The site on this PIN domain-containing protein posed a problem of mixed chemistry: a binder had to cover a patch of leucines and other nonpolar side chains, mostly on helices, while accommodating the aspartates, glutamates and arginine around it.

Target sequence: MSSKVVLDASALLCLLNDEPGADRVVDVLTRSVIGTANLAEVVSKLRERGLSLDEVREALGGLHLDVRPLSPAQALIIGDLRPSTKALGLSLGDRACLALAIDLQAQMFTTDGPLASADVGITITNVRPLA

Starting minibinder, 66 residues: GEELIKLLKEAAELSKGDSPKDQFYYNFFRSQLKVARKLIELGPEPSEYLDAIQGFSFARKKKLTA

The predicted pose of the binder on its target:
């Protein structure tokens, strides 16, 4: 089991926006990993908030994120996840995040309850407080 | 350590406003306070992260007061 923690876009945004659960993301930040598909989702959200691309680059650069490209091996995992996750309605980005975590044998953080309930062979934590 | 905490608090206050971008930066600097405090707490400062936070916060504060 890797000590790395894979973040989906919602978990990273939880930190960036100081949402409930942000402290849990802070706790793992220096050993966290994010895939390029999920980073693209974060960039999209920040652009929607009015940041220029230069401003996005500056804000994200300050975090020194461990960013991993989507690999051919991960593409196979992404496709293979479809039958077992179809009922959950997981996006391509969700499955890319899962594939990275599976490939690294690492746990994953998210704020999405349905995604956190997926039975796909890795531990997935919903960082939002339950109570 | 304390200089960075003060800088982040100032950057957050200067970012207050009603626009989505203002709200993002306010929250972002508050989250960076959490990151900075955690990294300082862990012992010898992870200088790469703290230097990056300080550099960005200073640059943003400068833009907001220009």
């Amino acid at each position: 089991m890797s000590s790395k923690v894979v973040l989906d876009a919602s978990a990273l945004l939880c930190l960036l926006n100081d949402e409930p659960g942000a402290d849990r993301v802070v706790d793992v930040l220096t050993r966290s990993v994010i895939g390029t598909a999920n980073l693209a989702e974060v960039v999209s959200k920040l652009r929607e908030r009015g940041l220029s691309l230069d401003e996005v680059r500056e804000a994200l650069g300050g975090l020194h994120l461990d960013v991993r490209p989507l690999s051919p091996a991960q593409a196979l995992i992404i496709g293979d996840l479809r039958p077992s996750t179809k009922a959950l309605g997981l996006s391509l980005g969700d499955r890319a995040c899962l594939a990275l975590a599976i490939d690294l044998q690492a746990q994953m953080f998210t704020t999405d309850g349905p995604l956190a309930s997926a039975d796909v062979g890795i531990t997935i934590t919903n960082v939002r407080p339950l109570a | 350590g304390e200089e960075l905490i003060k800088l982040l608090k100032e950057a957050a206050e200067l970012s207050k406003g009603d626009s989505p971008k203002d709200q993002f930066y306010y929250n972002f600097f508050r989250s960076q306070l959490k990151v900075a405090r955690k990294l300082i707490e862990l012992g010898p400062e992870p200088s790469e992260y703290l230097d990056a936070i300080q550099g960005f916060s200073f640059a943003r504060k400068k833009k907001l007061t220009a």

Binder helix 2 supplied most of the starting interface, and helix 3 the rest. All structures and binding effects described here were computed, not measured at the bench. Each mutant was made from the running best and compared with it.

## R30D in helix 2

The R30D mutant was predicted to bind the target far worse. The arginine had only grazed target D18, but aspartate put a second carboxylate beside that residue, so repulsion was the likely cause.

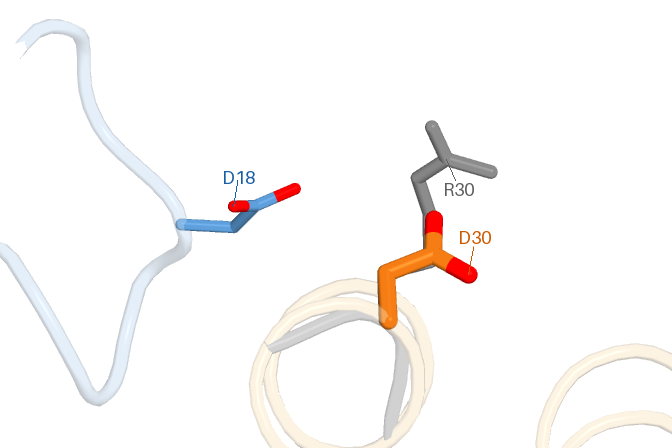
R30D beside target D18, with the old side chain in gray, the new one in orange and the target in blue. Here and below, any dashes link polar atoms that lie close in one sampled model; the discussion ignores those that don't recur across predictions.

## Y49L in helix 3

Bearing Y49L, the binder had about the same predicted affinity. Tyrosine had rested against target T30, L63 and H64, whereas leucine reached only L63. The ring's wider coverage apparently added little, and the starting design remained the running best.

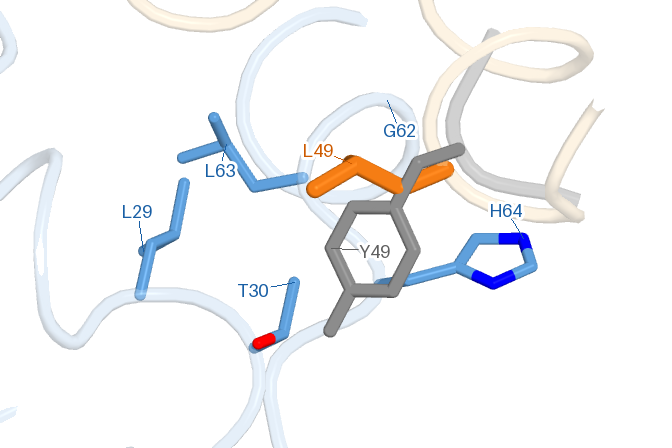
Y49L with target L29, T30, G62, L63 and H64.

## N27I in helix 2

The model suggested that N27I severely hindered recognition of the target. Asparagine had lain against target N17, and with isoleucine the binder could not be placed reliably. A branched, nonpolar side chain may have suited that polar neighbour poorly, but there was no trustworthy structure to check.

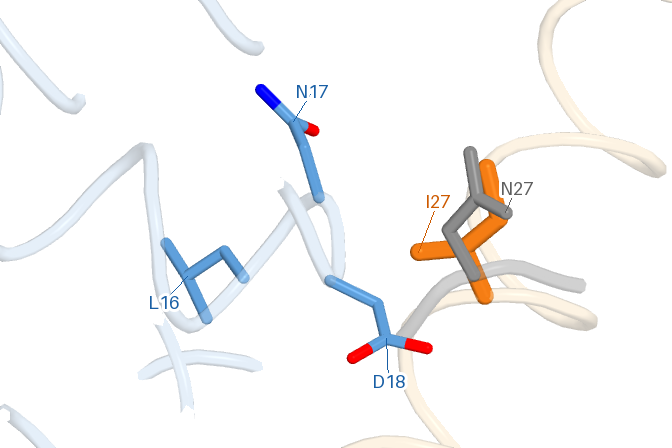
N27I with target L16, N17 and D18.

## A11L in helix 1

Within the binder, A11L increased predicted affinity, and this mutant became the running best. Neither residue made a lasting contact with the target, although binder K21 now packed against its salt-bridge partner, target E55. Leucine may have improved the binder's internal packing, but the contacts did not establish that.

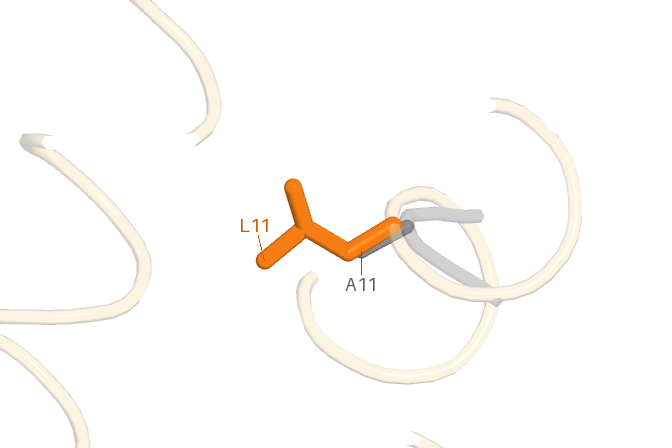
A11L, with no target residue near enough to draw.

## Q23E in helix 2

With Q23E, predicted binding was far worse. Glutamine had brushed target R49, yet glutamate formed no salt bridge there and held no consistent contact. Packing also shifted elsewhere. Extra negative charge may have been unwelcome at this largely acidic site, though the local contacts left the size of the loss unexplained.

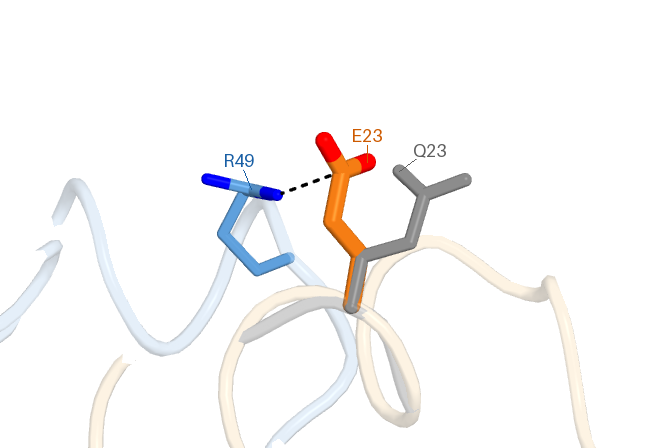
Q23E with target R49.

## Y49T in helix 3

Carrying Y49T, the binder was expected to bind with essentially unchanged strength. Threonine kept the contact with target T30 but gave up L63 and H64, while binder F28 picked up target L63. As with leucine, the ring seemed dispensable. The running best kept its tyrosine.

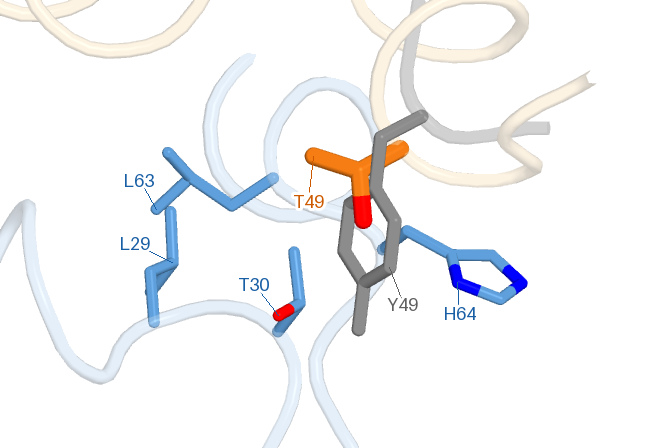
Y49T with target L29, T30, L63 and H64.

## S31A in helix 2

The model indicated that S31A greatly impaired recognition. Serine had hydrogen-bonded to the backbone of target L15 and packed against L15 and D18. Alanine retained only the L15 packing, which suggested that the small hydroxyl was an important anchor for helix 2.

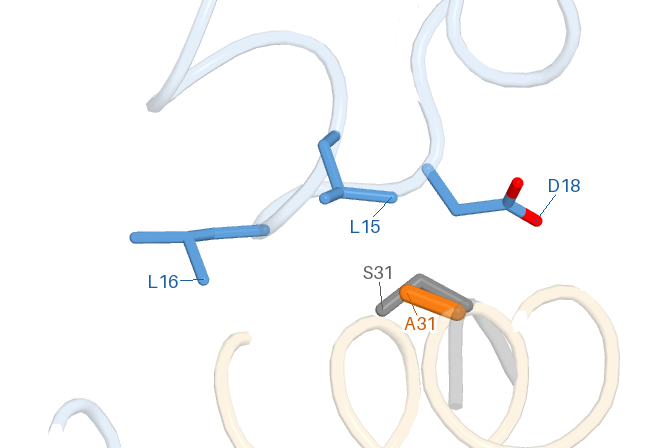
S31A with target L15, L16 and D18.

## P46F in the loop before helix 3

The P46F substitution raised computed affinity and joined A11L in the running best. Proline had made no persistent target contact, whereas phenylalanine lay against target T30. Covering that threonine plausibly extended the interface enough to outweigh the contacts lost between binder F24 and target L16, and between binder Y49 and target L63.

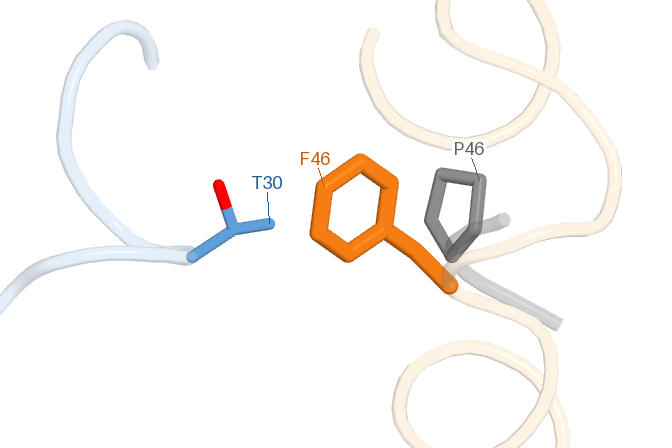
P46F with target T30.

## K63T in helix 3

The K63T mutant was predicted to bind about as well as the running best, and was not kept. Lysine had formed a salt bridge with target E58, and threonine offered nothing in its place. So near the binder's C terminus, that ion pair may have been too exposed to water to matter much.

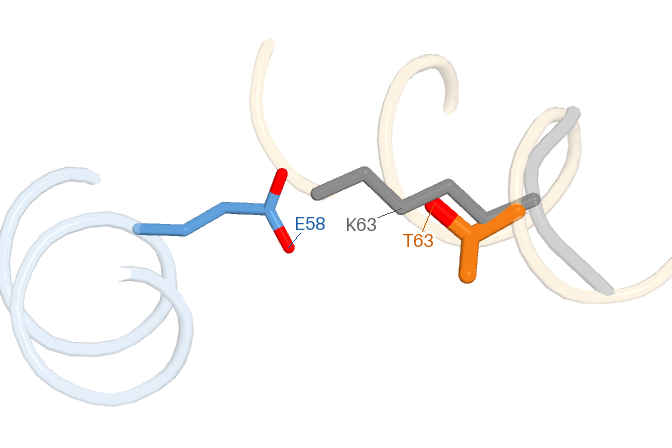
K63T with target E58.

## S57A in helix 3

With S57A in place, modelled binding strength was much the same. Neither serine nor alanine engaged the target consistently, so removing this hydroxyl broke no interface hydrogen bond. Binder F28 gained contact with target L63, to no evident benefit, and serine stayed.

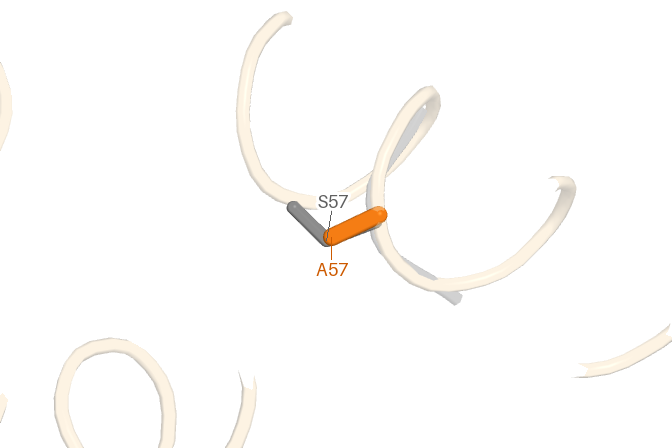
S57A, with no target residue close enough to show.

## L33V in helix 2

The model suggested that L33V left recognition about the same. Although it sat on the main binding helix, neither side chain held a target contact, which probably explained why shortening it was tolerated. Leucine was retained.

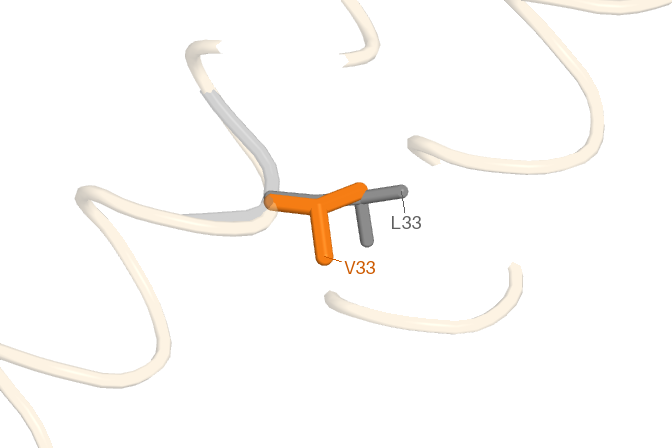
L33V, with no target residue within drawing range.

## R30H in helix 2

The R30H change scarcely altered predicted affinity and was not carried forward. Histidine, like arginine, only skimmed target D18, and binder E48 lost its hydrogen bond to target H64 without apparent cost. Set beside R30D, this implied that avoiding negative charge here mattered more than keeping arginine.

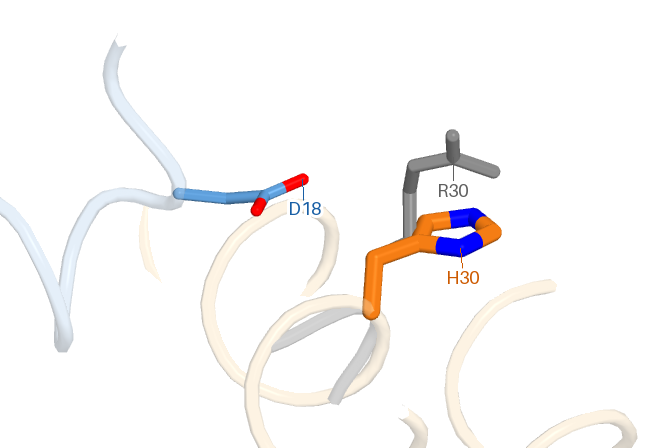
R30H with target D18.

## Q32L in helix 2

The Q32L mutant bound better in the prediction and became the running best, retaining A11L and P46F. Glutamine had lightly touched target G62 and L63, and leucine only grazed L63. Around it, however, binder F24, F28 and F56 gained packing against target A59, L63 and G62, respectively. Replacing an amide with a hydrocarbon beside this nonpolar patch may have helped those rings settle.

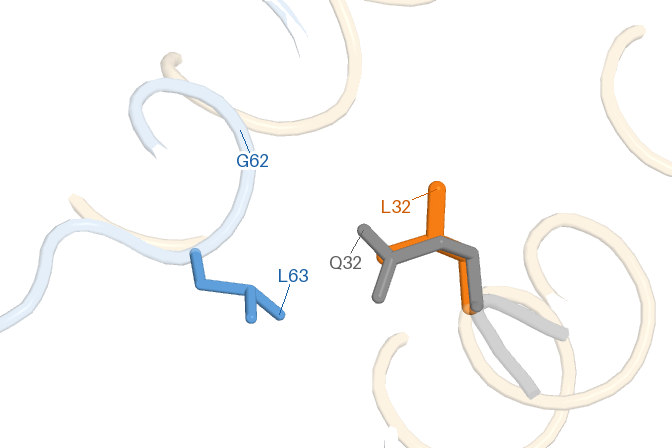
Q32L with target G62 and L63.

## Y25K in helix 2

Bearing Y25K, the binder was predicted to bind much less strongly. Tyrosine had covered target L51, while lysine instead formed a salt bridge with target E55, and binder F24 lost contact with target A59. The new ion pair seemed a poor exchange for an aromatic ring against a leucine.

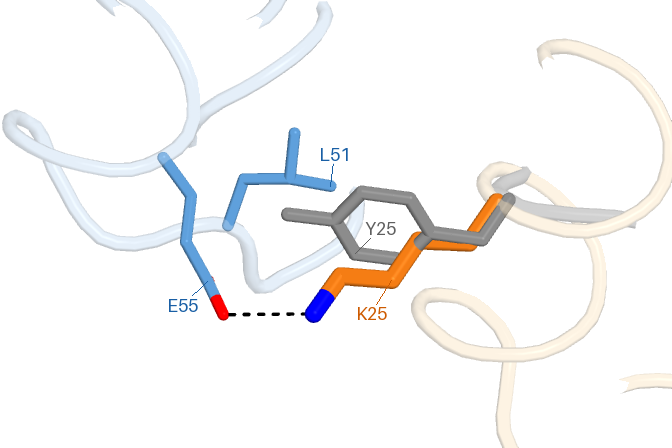
Y25K with target L51 and E55.

## I53E in helix 3

In the model, I53E sharply hindered recognition. The backbone hydrogen bond between binder I53 and target G62 disappeared, as did the packing of binder F24 and F28 on target A59 and L63. Since glutamate has the same backbone atoms, its charge probably acted indirectly, by disturbing how helix 3 sat.

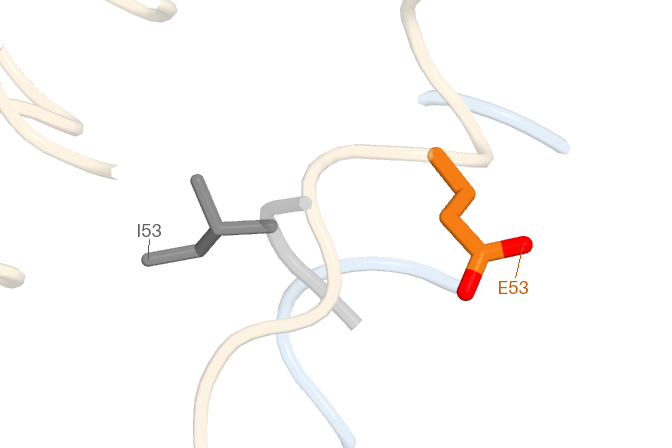
I53E, with the old binder laid onto the new pose and no target residue near enough to draw.

## R60M in helix 3

Within the binder, R60M made little difference to computed affinity, and arginine stayed. Its salt bridge with target E55 gave way to a glancing contact between methionine and target E58. As with K63T, a charge pair toward the end of helix 3 appeared expendable.

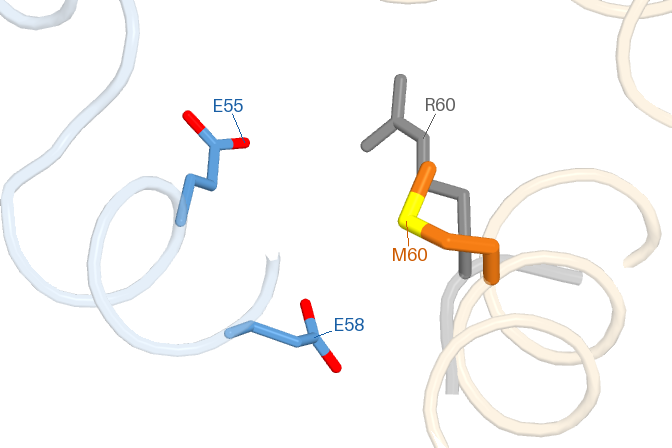
R60M with target E55 and E58.

## F46W in the loop before helix 3

The F46W mutant came out about level with the running best in predicted binding. Both rings leaned on target T30, and the larger indole found no further partner. Phenylalanine apparently covered the available surface already, and it was kept.

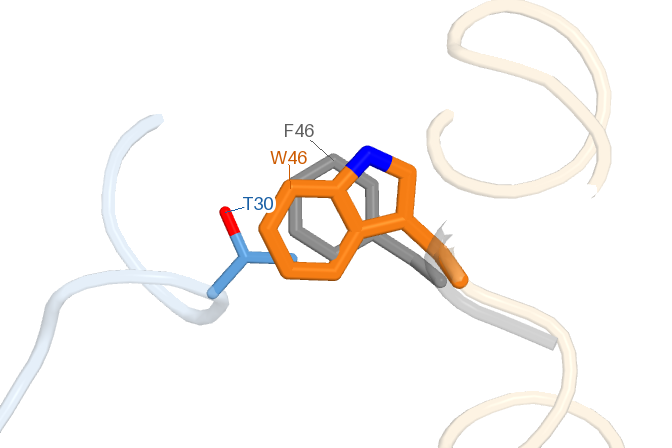
F46W with target T30.

## K34V in helix 2

Carrying K34V, the binder had roughly unchanged predicted binding strength. Lysine's salt bridges with target D18 and D23 were replaced by valine packing against target V26, and binder F24 regained target L16. The nonpolar gains may have offset the lost charge pairs, or those pairs may have contributed little. The substitution was not kept.

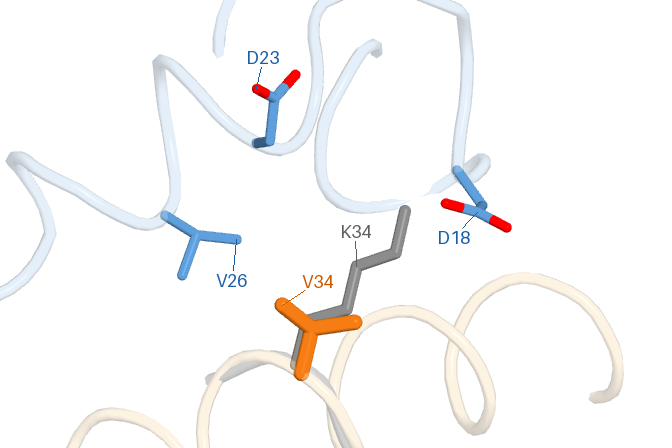
K34V with target D18, D23 and V26.

## What the target wanted from a binder

The best design overall combined A11L, P46F and Q32L, and was predicted to bind far better than the start, with a confidently modelled interface.

Final sequence: GEELIKLLKELAELSKGDSPKDQFYYNFFRSLLKVARKLIELGPEFSEYLDAIQGFSFARKKKLTA

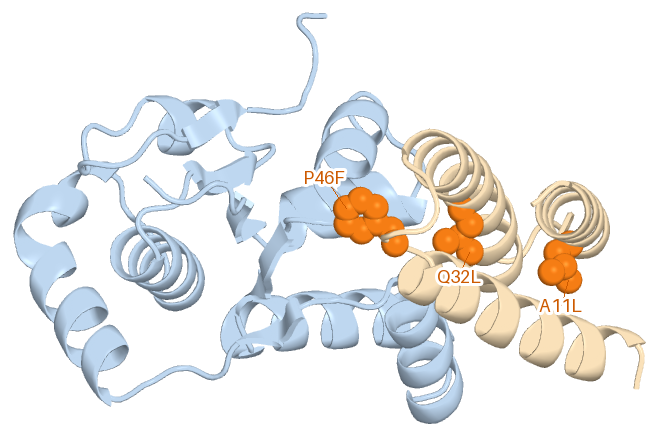
The whole final complex, with the target in pale blue, the binder in pale orange and the side chains that differ from the start as orange spheres.

The predictions favored an aromatic centre, with binder F24, Y25, F28 and F56 over the patch around target L16, L46, L51, A59 and L63. Of these rings only Y25 was varied, so the case for the phenylalanines rested on contacts alone. Alongside them, the model preferred small polar residues: binder S31 bonding to the backbone of target L15, and binder N27 against target N17. It also favored an aromatic ring at binder position 46, over target T30, and leucines at binder positions 11 and 32, which probably helped indirectly.

Binder Y49 tolerated smaller side chains, and the salt bridges from binder K34, R60 and K63 could each be given up singly. What the predictions argued against was an acidic residue at binder position 23, 30 or 53, isoleucine at 27, removing the hydroxyl at 31, or trading the ring at 25 for lysine.